Researcher: The target is a putative inner membrane protein from bacteria, with this sequence: MTTPCFRYQWDAAKALANRRKHGVSFDVAVGVFRDPLALTIADPAHSETEERWITLGVVPETGLLVVVHTWAEWSENEIDVRMISARRASRREQRDYEGGDL

The starting minibinder is: SYKDLRELLREKIRELAEKHGLSEEEVMAKLIEVFPDFPFFPAYTYFSKRVPAEEDDRFLRNVIDEKAARLDRKLQ

In silico complex, binder last:
């Protein structure tokens, strides 16, 4: 199995709004994708025009984050991930992460 | 299943930590060092959409076992 190459990008205005609202920078939040135990689920209710996903992962020294992002295939091995929002997980989401359920 | 595979990886990390006298955090750091292109569940999510669940489960269990064995050797 060949691991896809991931590219992370975002709109600067959305990143600023997210930092003001949630206190989380997208630069830090991309760390969720390095968590080997991250949980990712597709959001079919919001995937009409683009694949939208929710990833729950631990970032060292920041904690458990919930990231909403897209998933766009450029080629068989190249995936663009656009960050939409990032926030700290709730207590319920922490239980979901520990139980492996979303 | 997705949950089962994640639990298997967690069990392997725990087993290696005990065997080598390391914390789970240290084992995970080494896993990332040895396999820098291993964004585990994003890659598994991508792959799982493209293969039948039964074949996916068997294949992915073998991947986890192989990476754990290689990591064990690197930790010695």
């Amino acid at each position: 199995m060949t691991t896809p190459c991931f590219r992370y990008q975002w709109d600067a205005a959305k990143a600023l709004a997210n930092r003001r609202k949630h206190g989380v920078s997208f630069d830090v939040a991309v760390g969720v994708f390095r968590d080997p135990l991250a949980l990712t689920i597709a959001d079919p209710a919001h995937s009409e025009t683009e694949e939208r996903w929710i990833t729950l992962g631990v970032v060292p020294e920041t904690g458990l984050l919930v990231v909403v992002h897209t998933w766009a295939e450029w080629s068989e091995n190249e995936i663009d991930v656009r960050m939409i929002s990032a926030r700290r997980a709730s207590r319920r989401e922490q239980r979901d992460y520990e139980g492996g359920d979303l | 299943s997705y949950k089962d595979l994640r639990e298997l990886l967690r069990e392997k990390i725990r087993e290696l930590a005990e065997k080598h006298g390391l914390s789970e955090e240290e084992v995970m750091a080494k896993l990332i060092e040895v396999f820098p292109d291993f964004p585990f569940f994003p890659a598994y999510t991508y792959f799982s959409k493209r293969v039948p669940a039964e074949e996916d489960d068997r294949f992915l269990r073998n991947v986890i076992d192989e990476k754990a064995a290689r990591l064990d050797r690197k930790l010695q």

Modeller: All structures and binding effects here are model predictions, so experiments might show something different.

Researcher: What is the impact of the binder changes Y46->M + R50->Y on binding strength?

Modeller: Predicted binding strength is essentially unaffected. Both sit in helix 3. Position 46 has no steady target contact with either residue, while tyrosine at 50 gives up the salt bridge to target E73. The binder shifts, and its F38 meets target P36 in place of L31 and F40. The salt bridge seems dispensable. The starting design remains the parent, the best design so far.

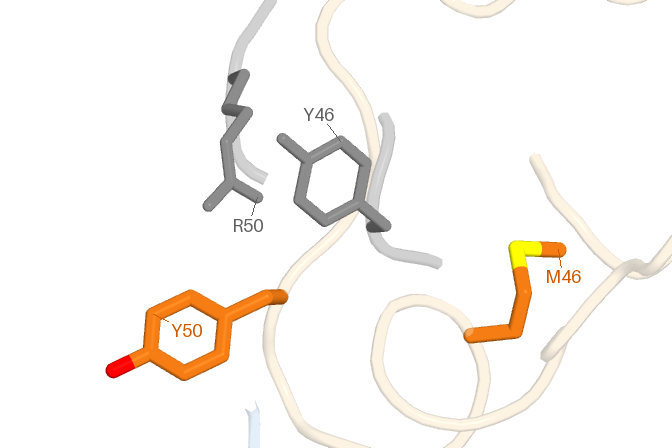
Y46->M + R50->Y, with the parent overlaid on the new pose, old side chains gray and new ones orange; target residues, blue in close-ups, are too distant to appear. In every panel, a dashed line is a polar contact in that particular model; some don't hold up in repeat predictions, and the text doesn't count them.

Researcher: True or false: the L9->V + K49->E variant would outperform the parent.

Modeller: False, the two are predicted to tie. In helix 1, the smaller valine still rests against target P36 and L37. In helix 3, reversing the charge at 49 removes a salt bridge to target E51 and contact with target W53, so those interactions appear to contribute little.

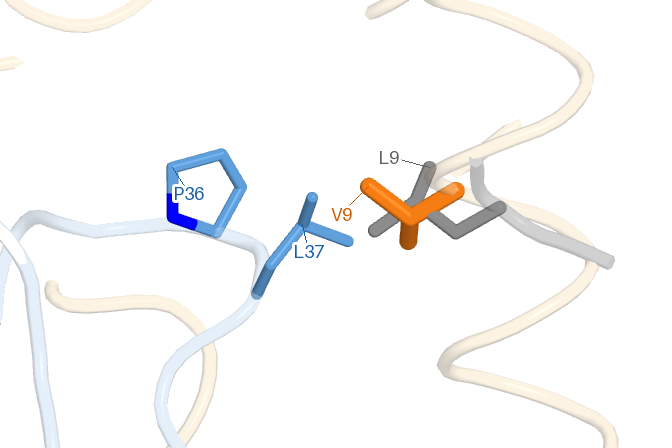
L9->V beside target P36 and L37.

Researcher: Would the R6->H variant bind less well than the parent?

Modeller: Yes, less well, by prediction. From helix 1, R6 hydrogen-bonds to the backbone of target L37 and Y97 and lies against L37 and L39. Histidine is shorter and mostly uncharged, and probably cannot bridge those backbone sites. The variant cannot be placed reliably on the target, so its own contacts are unknown.

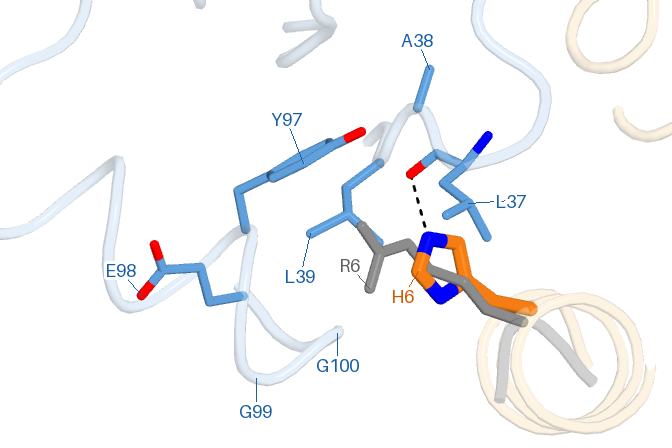
R6->H near target L37, L39 and Y97.

Researcher: Is binding gained or reduced with Y2->D?

Modeller: Neither; computed binding is about the same. The tyrosine in helix 1 leans on target L39, whereas aspartate finds no lasting partner. The binder settles differently, bringing its F38, P42 and T45 against target T3, F33 and W71 respectively, which may offset the loss.

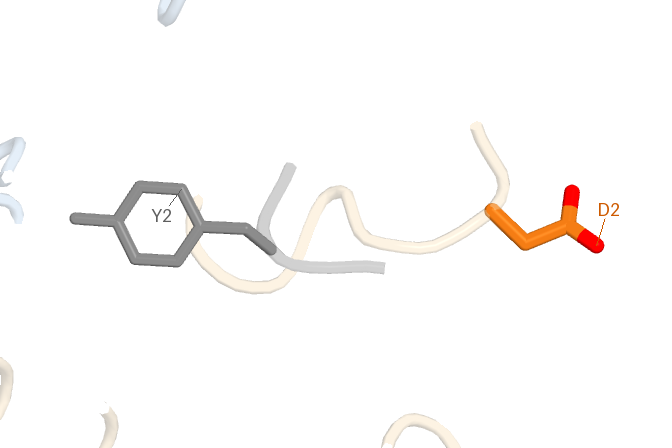
Y2->D, with the parent overlaid on the new pose and no target residue near enough to show.

Researcher: If F59->Y were made, would binding suffer?

Modeller: No, it is expected to hold steady. F59 in helix 4 touches target M1, and the more polar tyrosine lets that contact go. Elsewhere, binder F38 and T45 reach target T3 and W71, and binder Y46 hydrogen-bonds to target N77, without a net benefit.

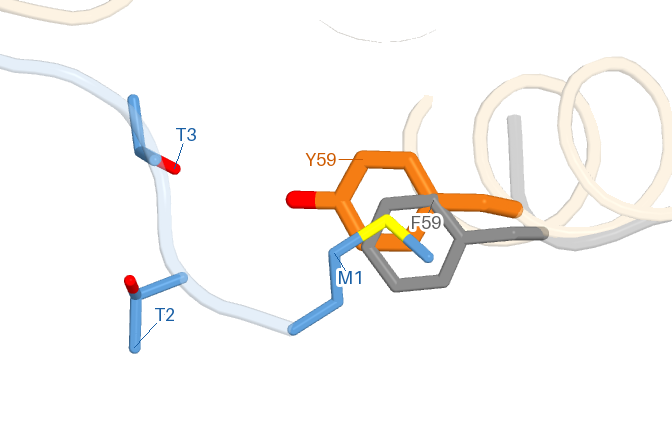
F59->Y near target M1, T2 and T3, with the parent overlaid on the new pose.

Researcher: Relative to the parent, would F47->V + R50->L be expected to raise or lower binding?

Modeller: Neither; modelled binding stays about level. Position 47 in helix 3 has no consistent contact before or after, and leucine at 50 cannot keep the salt bridge to target E73. In the shifted pose, binder A29 and Y46 meet target P60 and W53, while binder L31 leaves target P36. Again, the charge at 50 looks optional.

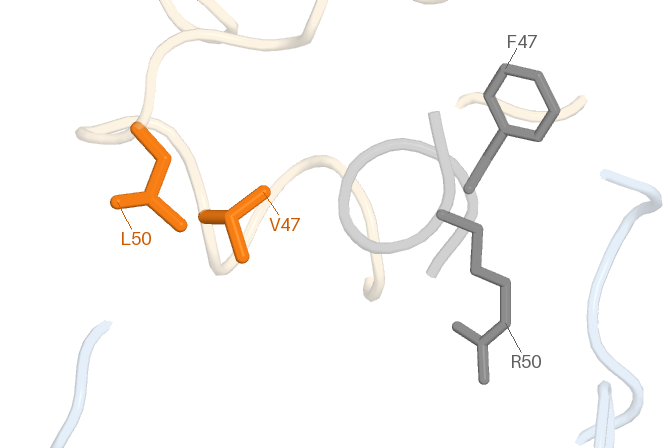
F47->V + R50->L, with the parent overlaid on the new pose and no target residue near enough to show.

Researcher: What does R6->M do to binding strength?

Modeller: Predicted binding strength decreases sharply, and no dependable pose emerges. Methionine could mimic the greasy stem that arginine lays against target L37 and L39, but its side chain cannot donate hydrogen bonds to the backbone of target L37 and Y97. Together with the histidine result, this suggests the site needs both reach and hydrogen-bond donors.

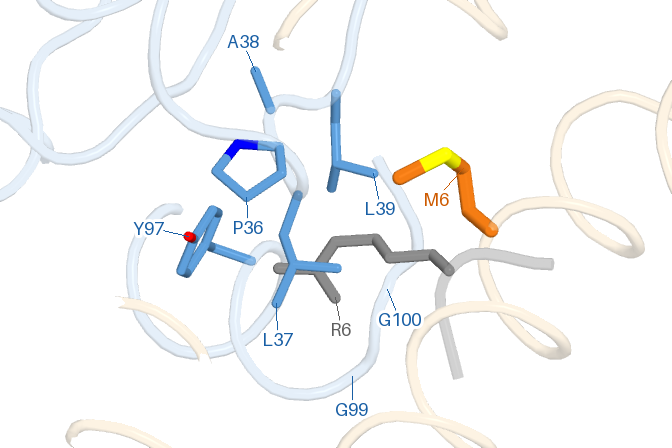
R6->M near target L37, L39 and Y97.

Researcher: True or false: the L31->R variant would outperform the parent.

Modeller: False, it is predicted to underperform. L31 in helix 2 sits against target P36, and with arginine the binder's placement becomes uncertain. Earlier variants lose that contact harmlessly, so the likelier problem is a long, charged side chain in a nonpolar spot.

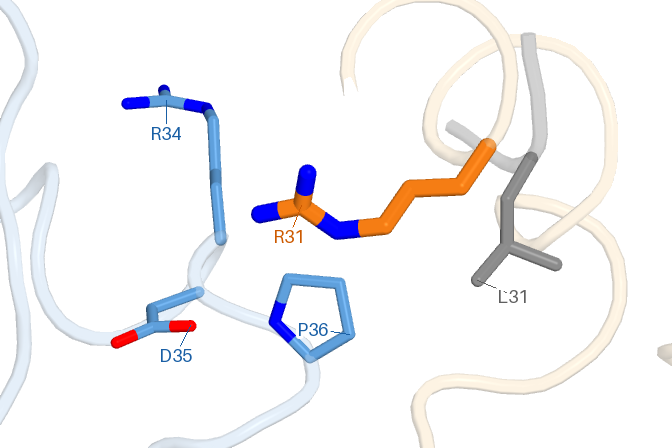
L31->R near target R34, D35 and P36, with the variant overlaid on the parent's pose.

Researcher: Would the L9->V + F41->S variant bind less well than the parent?

Modeller: No, it is predicted to bind better, and it becomes the parent. V9 keeps leucine's contacts with target P36 and L37. In helix 3, F41 has no stable partner, but S41 hydrogen-bonds to target T40, and its backbone bonds to that of target F33. As the binder shifts, its F40 also bonds to that backbone, and its P42 and T45 meet target F33 and W71. Removing a bulky ring plausibly lets helix 3 sit closer, though neither change is tested alone.

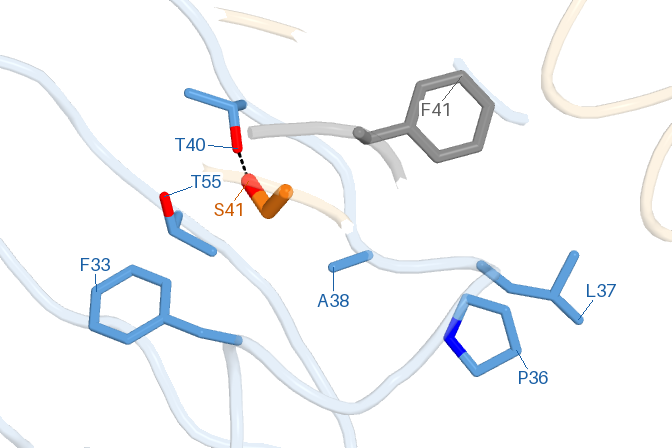
F41->S near target F33, A38 and T40.

Researcher: Is binding gained or reduced with R10->L?

Modeller: Greatly reduced, in the prediction. R10 in helix 1 lies against target L37, and the leucine variant has no trustworthy pose. Leucine should suit such a neighbour, so that contact doesn't explain the drop. Arginine's charge may matter near target E98.

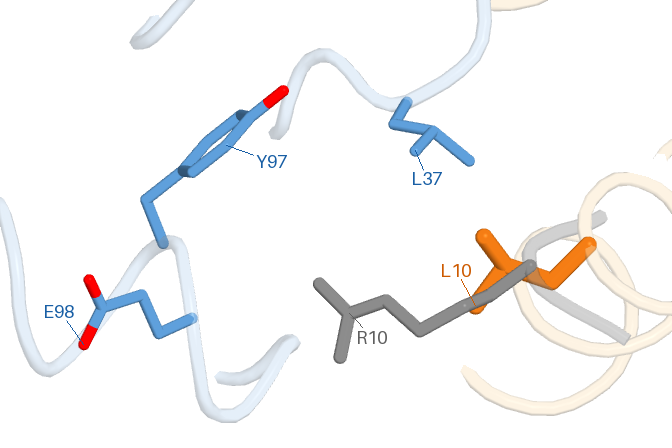
R10->L near target L37, Y97 and E98.

Researcher: If S41->E were made, would binding suffer?

Modeller: Yes, predicted binding would suffer. Glutamate still hydrogen-bonds to target T40 and touches target A38, but the backbone bond to target F33 disappears, as does binder R50's contact with target E76. A larger, charged residue probably fits poorly where helix 3 comes so close to the target.

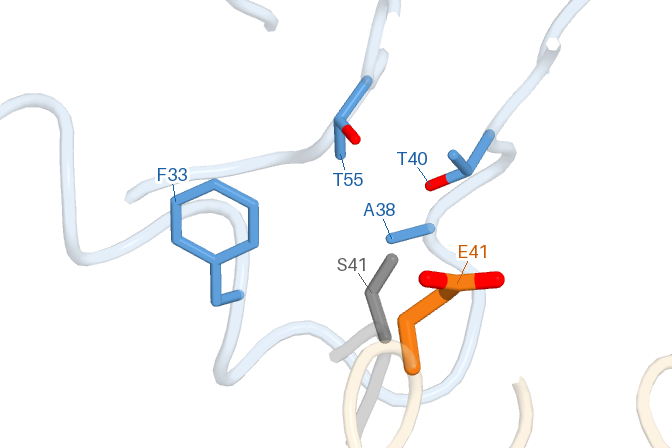
S41->E among target F33, A38, T40 and T55.

Researcher: Relative to the parent, would P42->L be expected to raise or lower binding?

Modeller: Raise it, by a wide predicted margin. Proline in helix 3 touches target F6, F33 and W71; leucine keeps these and reaches Y8 too. It likely fills this aromatic pocket better, burying more nonpolar surface. Binder R10 also gains a salt bridge to target E98, and binder F47 meets target T2. This variant is the new parent.

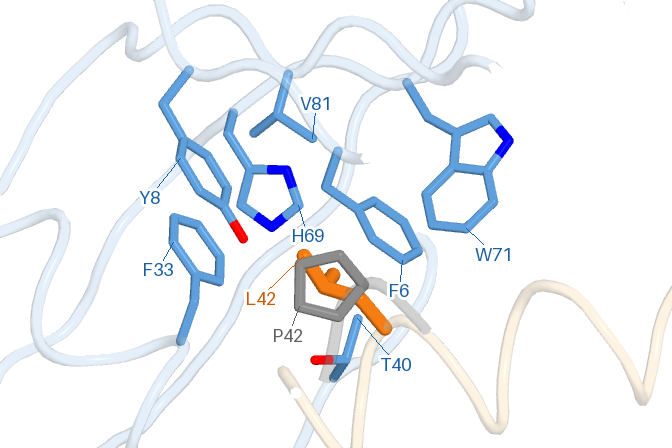
P42->L among target F6, Y8, F33 and W71.

Researcher: How does M28->H affect binding strength?

Modeller: Computed binding strength increases, and the change is carried forward. Methionine in helix 2 rests on target P36 and L37. Histidine contacts target L37, V58 and Y97 and hydrogen-bonds to D35 and Y97, so its polar ring seems to suit this partly polar, partly greasy patch. Nearby, binder A29 reaches target P60 and binder I32 reaches target D35 and V58, although R10's salt bridge is lost.

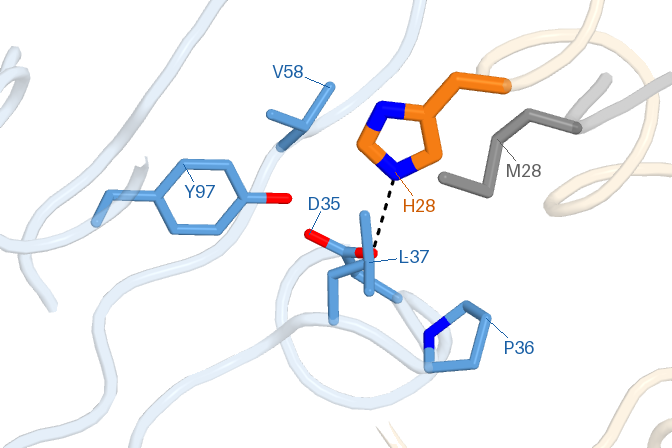
M28->H among target D35, L37, V58 and Y97.

Researcher: True or false: the variant with P36->A, in the binder's own chain, would outperform the parent.

Modeller: True, it is predicted to, and it takes over as parent. This proline, in the loop after helix 2, has no steady contact, and alanine only grazes target R34. Binder L31 and F35 now meet target P36, and binder P39 meets target F33, while binder F40 and S41 lose their backbone bonds to that residue. The benefit may be indirect, with a more flexible loop letting its neighbours settle.

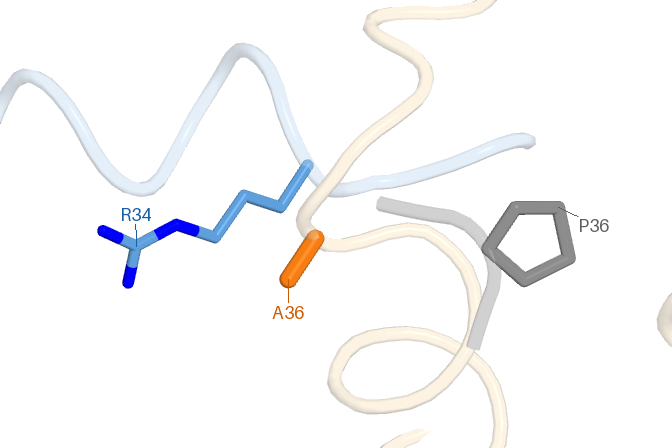
Binder P36->A near target R34, with the parent overlaid on the new pose.

Researcher: Would the F40->L + A43->V variant bind less well than the parent?

Modeller: No, about as well, as modelled. Both are in helix 3. Leucine covers target P36 as phenylalanine does, and valine presses against target T3 and F6, where alanine only brushes F6. Binder F47 and V51 lose contact with target T3 and M1, perhaps cancelling any gain. The parent stays.

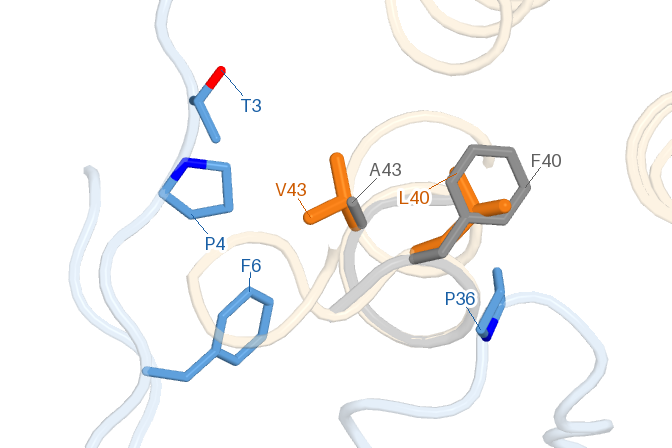
F40->L + A43->V near target T3, P4, F6 and P36.

Researcher: Is binding gained or reduced with L42->F?

Modeller: Neither; predicted binding is practically unchanged. Phenylalanine keeps leucine's aromatic partners and also reaches target T40, H69 and V81. Leucine may already fill the pocket well enough that touching more of it adds nothing, and L42 remains.

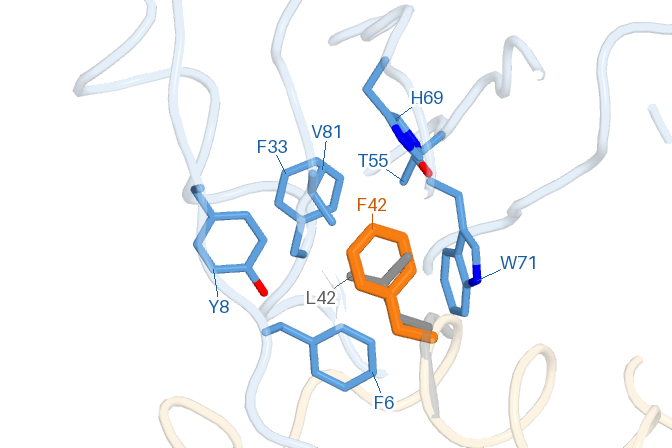
L42->F among target F6, Y8, F33, H69, W71 and V81.

Researcher: If S41->A were made, would binding suffer?

Modeller: No, it is predicted to hold steady. Alanine stays against target A38 but cannot hydrogen-bond to target T40. Since glutamate keeps that bond and fares worse, small size appears to matter more here than the bond. The parent keeps S41.

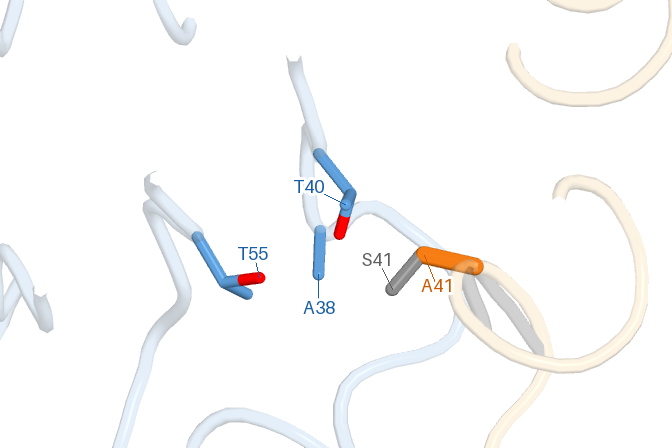
S41->A beside target A38, T40 and T55.

Researcher: Which design is best overall?

Modeller: The one carrying L9->V + M28->H + P36->A + F41->S + P42->L. It is predicted to bind far better than the start, with a confidently modelled interface. Its sequence is: SYKDLRELVREKIRELAEKHGLSEEEVHAKLIEVFADFPFSLAYTYFSKRVPAEEDDRFLRNVIDEKAARLDRKLQ

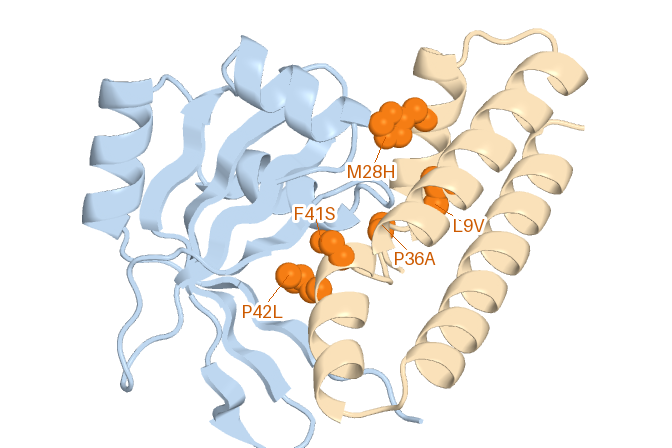
The whole final complex, with the target pale blue, the binder pale orange and side chains that differ from the start as orange spheres.

Researcher: What does this target want from a binder?

Modeller: The predictions favor a hold on two areas. One is the target's loop from D35 to L37, together with Y97. There they favor arginine at binder position 6 to reach the target backbone, arginine at 10, histidine at 28 to combine packing with a hydrogen bond to target D35, and nonpolar residues at 9 and 31 against target P36.

The other is the aromatic pocket of target F6, Y8, F33 and W71. It is best served by a sizeable hydrophobic residue at binder position 42, leucine or phenylalanine, beside a small one at 41, serine or alanine. In the preceding binder loop, alanine is favored over proline at 36.

The predictions argue against histidine or methionine at 6, leucine at 10, arginine at 31, glutamate at 41 and proline at 42. Binder positions 2, 49, 50 and 59 look tolerant, at least in the starting design, so a salt bridge or a visible contact need not mean that a residue carries the interface.